Side-chain choices in a minibinder for a cupin domain

How does a small protein grip a surface where nonpolar patches lie among charged side chains? That is the problem posed by this site on a cupin domain-containing protein from the TACK group, whose strands and loops mix aromatic rings, proline and glycine with lysine, arginine and glutamate. All structures and changes in binding described here are computed predictions, not experimental observations.

The target sequence is: MIKKITPKEYFTSERCYVAENYSTETVSIARATVKPGVTTKAHHLKNSVQEIYIITSGKGKVQIGNLEPTEVSPGDVVVIPANTSQKISNIGKSDLVFYCVCTPRFTEECYIDEEPEEP

The starting minibinder, 91 residues long, is: QIVFEAYEENEDFDAWFYQDEQGNIMLVIVFADGITIDIFIDPQGKEEVYVFDEDGNDITDPAEKQAILDRYRPIIEEKFEKMLRLRDAAQ

Computed backbone of the complex, before any changes:
């Protein structure tokens, strides 16, 4: 089966644009786009959900847990275990585009926001 | 989809302004000292502001965050007003 990307993108609470591609009970795949200079919300996924970013274009800087922030570029794979804090920044001047693969599939109930709400 | 964008670069900062078709607004300013300020406004006008140090770490202590915002306030307000005016003129 060949799954073509949906043309609709949605701005998410993570402050990036997401287009859903494929989802089953065991895996979900979506494409994310982060505009230049934007940093996504720090968060982690519960319920044993692992998240994987596959960088396809642009230049990013990812922070995972307590590790030092690391630059990422096209072809790089970022593996984020469940219950591990994550955020990613677009440090380039063009869109940062990556696929988000979650195993098992992403659901909104597994998303835990780690950033305090601003008054 | 982005329906309006603007970019300004000078020796003091780089600034990006975006608005999408849903009405979300983003203003990002990266200053020469490495401080980054991200401002997000949703279609209902709710504002979220984030400050990052030169290493990309979130500055979350309210007093420290506010001190940095106060230091750069003239530039932030000028850029925000200018970009809103340009957006309104383009509509």

Each trial makes one swap in the binder and is compared with the incumbent, the best design up to that point.

Q: Binder G56, in a loop, only grazes target K87. What does G56→F do?

A: It brings a predicted gain and is carried forward. The new ring lies against target T39, K61, Q63, P69, K87 and S89, and a backbone hydrogen bond links the residue to K87. A large side chain probably covers surface that glycine leaves open, including the nonpolar stems of the lysines.

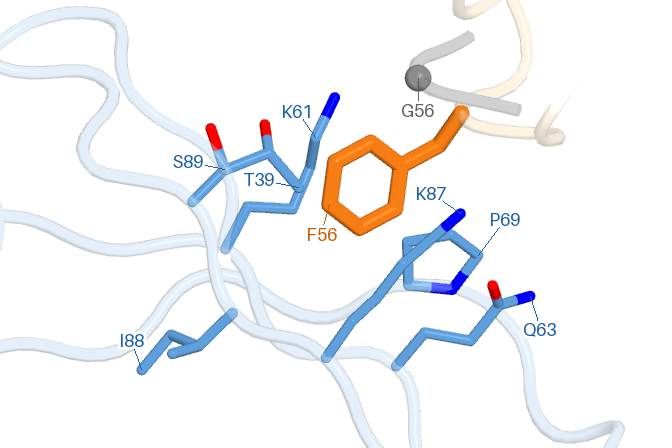
G56→F beside target T39, K61, Q63, P69, K87 and S89, with the old residue gray, the new one orange and the target's residues blue. In every panel, a dashed line is a polar contact in that particular model; the description keeps to bonds found in a majority of the models.

Q: Binder F40, on strand 4, rests against target R15 and V38. How does F40→I fare?

A: It ranks about the same, and the incumbent stays. Isoleucine touches target F11 and R15 but not V38. Several contacts elsewhere come and go, so gains may offset losses.

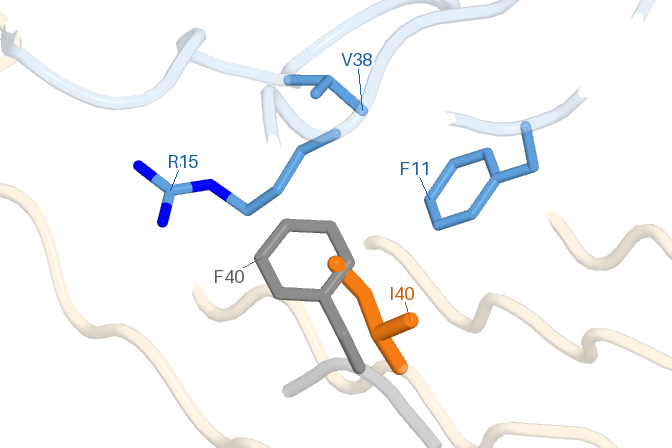
F40→I with target F11, R15 and V38.

Q: What if the same ring, beside target R15 and V38, gives way to an acid in F40→E?

A: The variant ranks far worse, and F40 remains. No reliable placement emerges for this binder, so its contacts cannot be read. Although glutamate could in principle pair with arginine, putting a charge in this partly nonpolar spot plausibly costs more than pairing would repay.

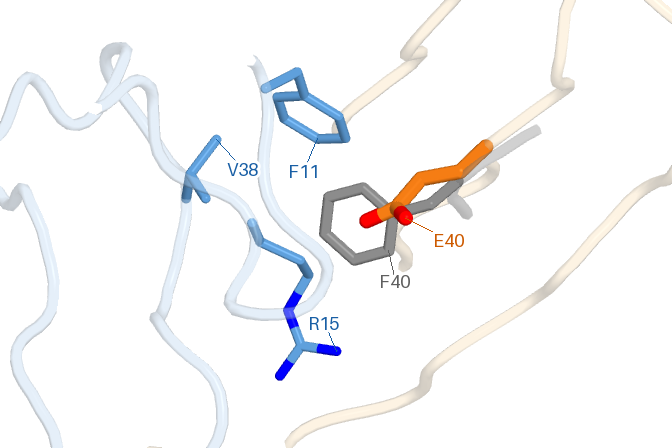
F40→E with target F11, R15 and V38.

Q: Binder Q1, in the loop that begins the chain, brushes target P7. What follows from Q1→G?

A: The modelled interface improves greatly, and this variant becomes the incumbent. Glycine itself only skims target E9. Elsewhere, binder D14 gains a salt bridge to target K93, binder W16 meets that same lysine, and binder M26 reaches target V38, while some contacts with target K35, P36 and G37 disappear. The binder may settle a little differently, but the contacts do not clearly explain so large an effect.

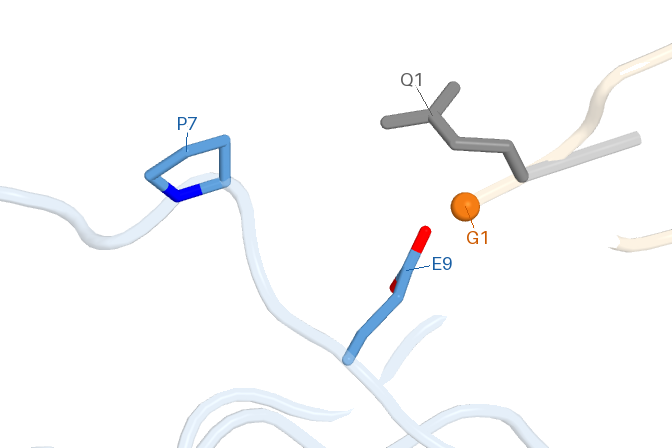
Q1→G with target P7 and E9.

Q: In this incumbent, binder F40 touches target F11, R15 and V38. How does F40→I fare now?

A: This time it is predicted to impair binding, and it is dropped. Isoleucine keeps target F11 and R15 but misses V38. Because the ring now reaches F11 too, the smaller side chain seems to offer nothing in exchange. The same swap can thus rank differently in different backgrounds.

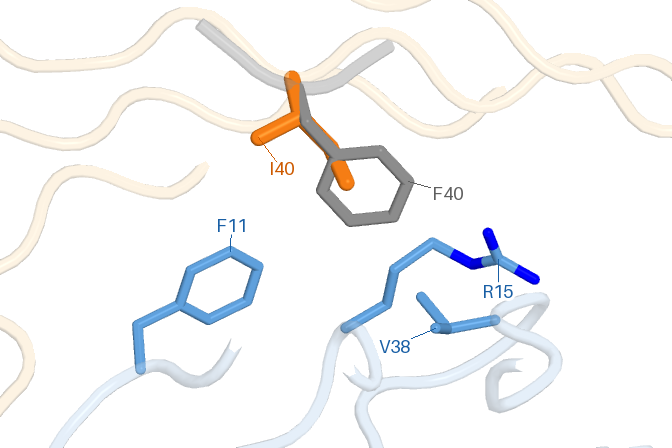
F40→I beside target F11, R15 and V38.

Q: Binder V28, on strand 3, sits against target G37. What is the effect of V28→T?

A: The predicted loss is large, so valine stays. Threonine still touches target G37, but binder I2 loses target Y17 and binder M26 loses target V38. The two side chains are nearly the same shape, which suggests that the cost lies in replacing a methyl with a hydroxyl that finds no good partner.

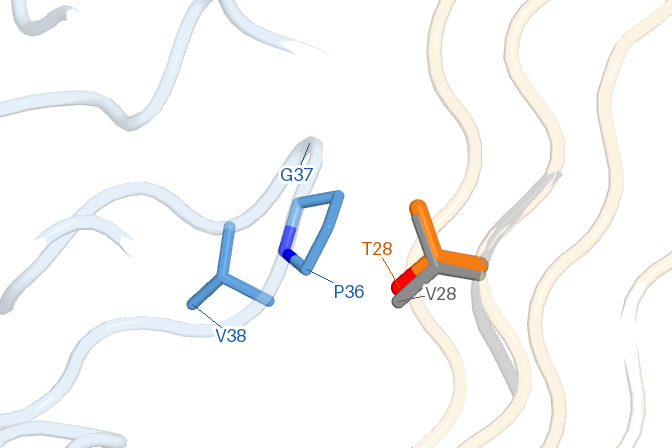
V28→T with target P36, G37 and V38.

Q: Binder M26, also on strand 3, contacts target F11, K35 and V38. What comes of M26→L?

A: Predicted binding is essentially unchanged, and the incumbent keeps methionine. Leucine holds target F11 and K35 but gives up V38, while binder Y18 picks up target P36. Either nonpolar side chain appears adequate here.

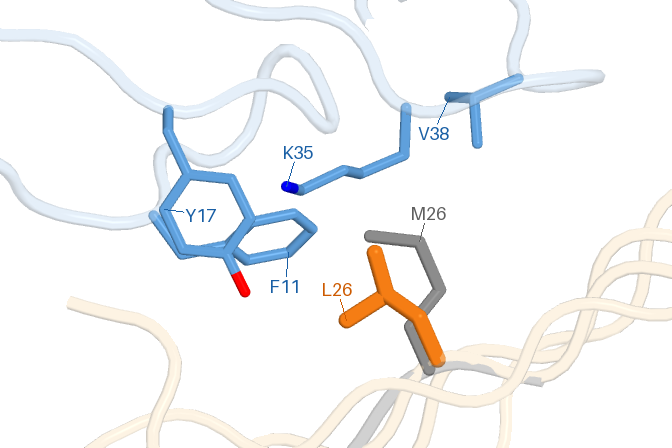
M26→L with target F11, Y17, K35 and V38.

Q: Binder F52, on strand 5, leans on target T39. How does F52→V compare?

A: It ranks worse and is set aside. Valine still reaches target T39, and contacts elsewhere reshuffle: binder D38 gains a hydrogen bond to the T39 backbone, for instance, while binder T36 leaves target G37. The smaller side chain probably covers this patch less fully.

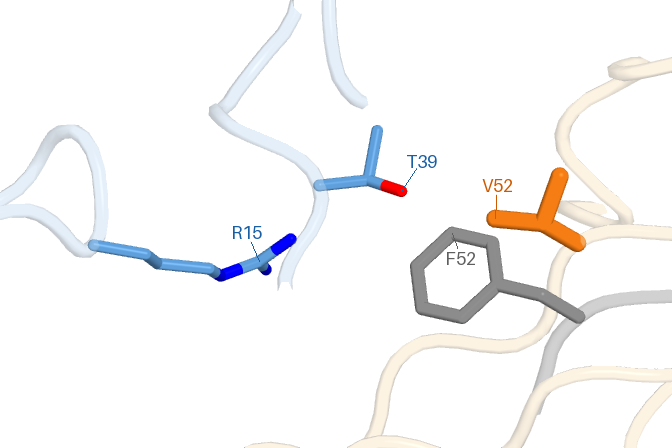
F52→V with target R15 and T39.

Q: Binder T36, on strand 4, lies against target G37. What does T36→N do?

A: The modelled interface deteriorates sharply, and threonine is retained. Asparagine hardly meets target G37, and binder M26 loses target K35 and V38, though new polar contacts form elsewhere. Glycine leaves its backbone exposed, and compact, branched threonine may fit against it better than a more polar amide can.

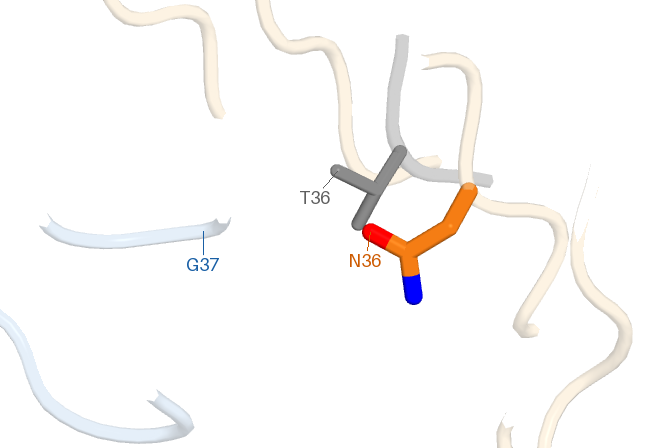
T36→N with target G37.

Q: Binder D58, in a loop, lies near another acid, target E115. What happens with D58→L?

A: The swap is predicted to boost binding and joins the incumbent. Leucine rests against target E115. Nearby, binder N57 gains a hydrogen bond to target K87, binder T60 meets target P116, and binder F56 regains target K61. Removing the repulsion between like charges likely lets this loop settle onto the target.

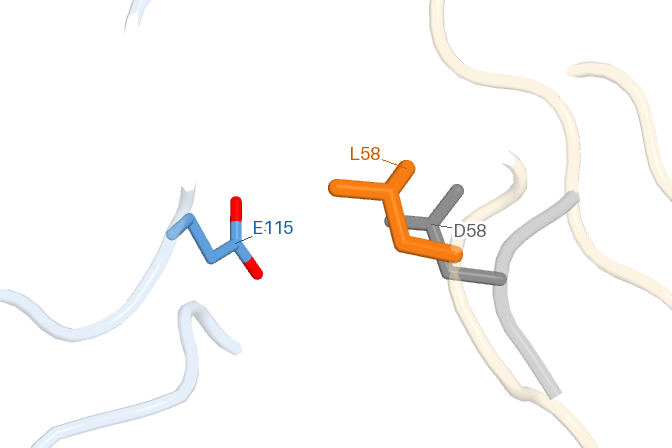
D58→L with target E115.

Q: Binder F56 now contacts target K61, S89 and I91, with a backbone hydrogen bond to K87. Where does F56→H rank?

A: It ranks about level with the incumbent, which stands. Histidine preserves the hydrogen bond and the contacts with target S89 and I91, though not K61. A smaller, more polar ring apparently covers enough of this surface.

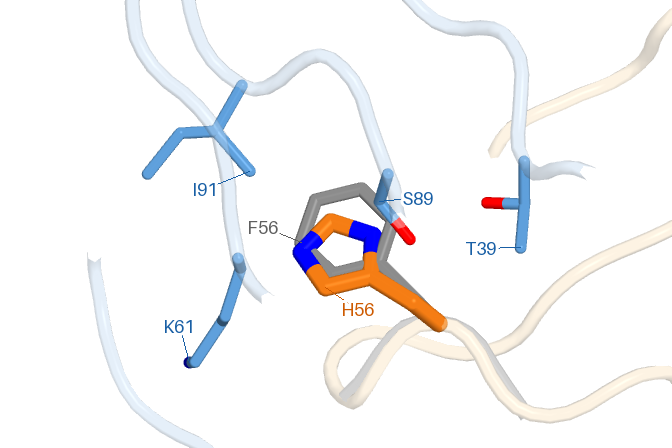
F56→H with target T39, K61, S89 and I91.

Q: Starting again from binder F56, against target K61, S89 and I91, what does F56→E bring?

A: It brings a large predicted loss and is not kept. Glutamate forms a salt bridge with target K61 and retains both the K87 backbone bond and the S89 contact, but loses I91. Both rings reach that isoleucine, so flat, uncharged coverage seems worth more here than an ion pair that must compete with water.

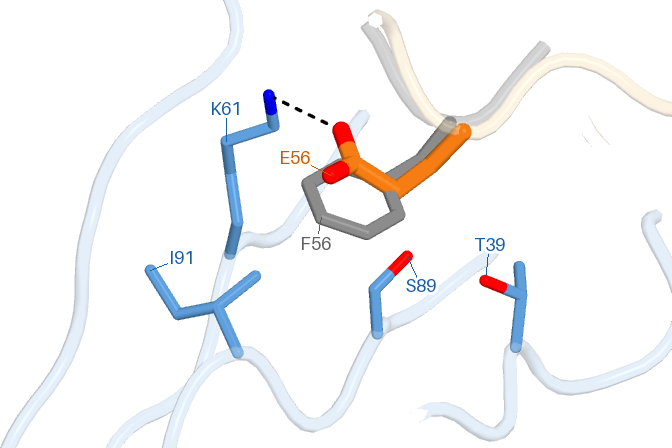
F56→E with target T39, K61, S89 and I91.

Q: Binder V28 still lies against target G37. What is the result of V28→L?

A: It is predicted to diminish binding severely, and valine again stays. The complex cannot be modelled with confidence, so any reason is tentative. Leucine may be too long for the space over the glycine. Together with the threonine result, this suggests that both size and nonpolar character matter.

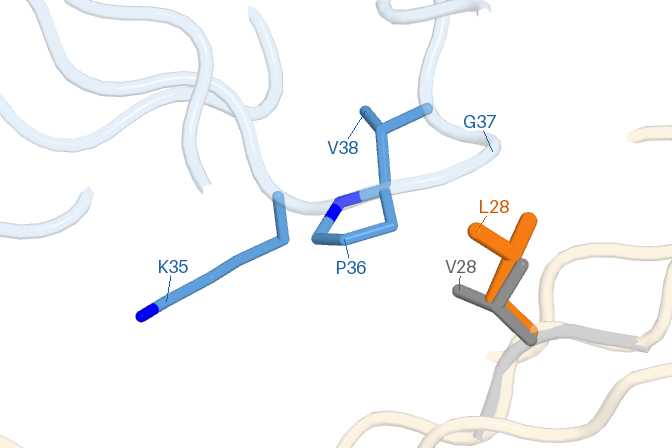
V28→L laid onto the earlier design's pose, with target K35, P36, G37 and V38.

Q: Binder E48, on strand 5, has no lasting contact with the target in the incumbent. What does the charge reversal E48→K do?

A: The ranking hardly moves, and the swap is not adopted. The lysine touches target E118, as binder Y50 now does too, but forms no salt bridge. This position is probably exposed enough to accept either charge.

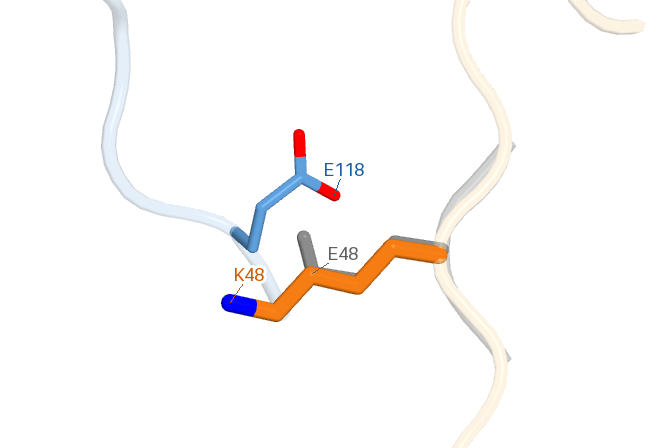
E48→K with target E118.

Q: Binder W16, on strand 2, spans target P36 and K93. How does W16→M fare?

A: The modelled interface deteriorates, so tryptophan remains. Methionine makes only glancing contact with target P36 and no longer meets K93. A thin, flexible chain presumably cannot replace a broad ring lying across proline and the lysine stem.

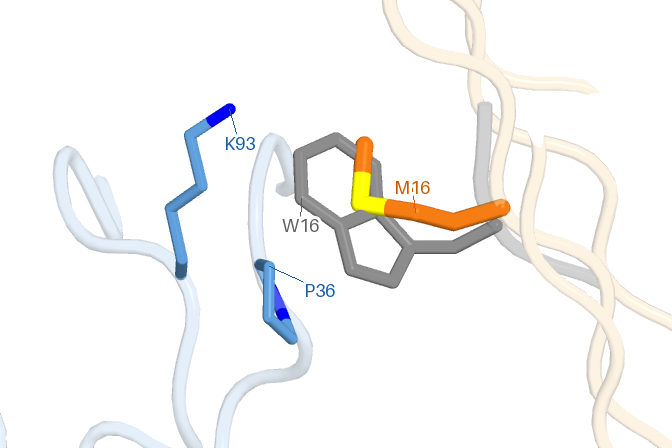
W16→M with target P36 and K93.

Q: Binder Y50, on strand 5, lies along target R15. What follows from Y50→D?

A: The variant ranks far worse and is discarded. Aspartate loses target R15 and sits near the like charge of target E115. Binder E48 gains salt bridges to target R15 and K41, but binder N57 and T60 part from target K87 and P116. Lost aromatic contact and new repulsion probably both contribute.

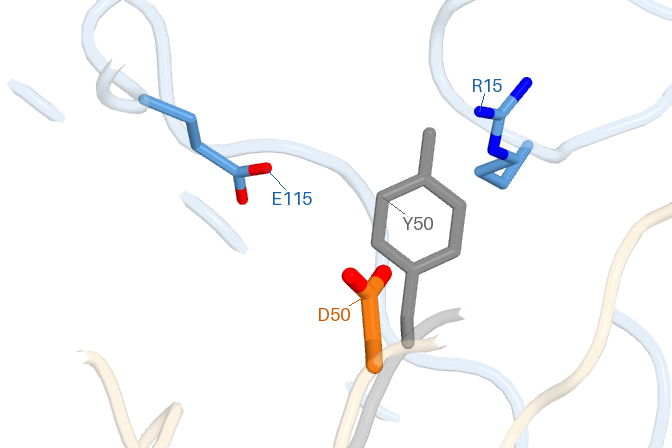
Y50→D with target R15 and E115.

The best design overall carries Q1→G, G56→F and D58→L. It ranks far better than the start, and its interface is predicted with confidence.

Its sequence is: GIVFEAYEENEDFDAWFYQDEQGNIMLVIVFADGITIDIFIDPQGKEEVYVFDEDFNLITDPAEKQAILDRYRPIIEEKFEKMLRLRDAAQ

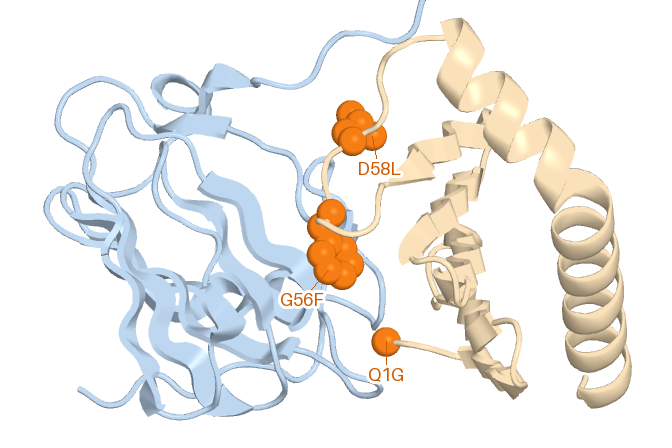
The whole final complex, with the target pale blue, the binder pale orange and the side chains that differ from the start as orange spheres.

For this target, the predictions favor broad, uncharged side chains, even opposite charged residues. Much of the modelled interface rests on binder rings: W16 against target P36 and K93, F40 against target F11, R15 and V38, Y50 against target R15, and F52 against target T39. Binder position 56 also favors a ring, phenylalanine or histidine, over target S89 and I91. Opposite target G37, the compact, branched binder residues V28 and T36 are preferred. Binder position 26 accepts methionine or leucine, position 48 accepts either charge, and position 58 does better with leucine than aspartate. Glycine is favored at position 1, for unclear reasons.

Salt bridges from binder E9 and D14 to target K93, and from binder K65 to target E118, accompany this packing, though no trial tests them directly. The predictions argue against shrinking the rings to smaller nonaromatic side chains, adding length or polarity opposite target G37, putting acids at binder positions 40 or 56, and placing negative charge beside target E115.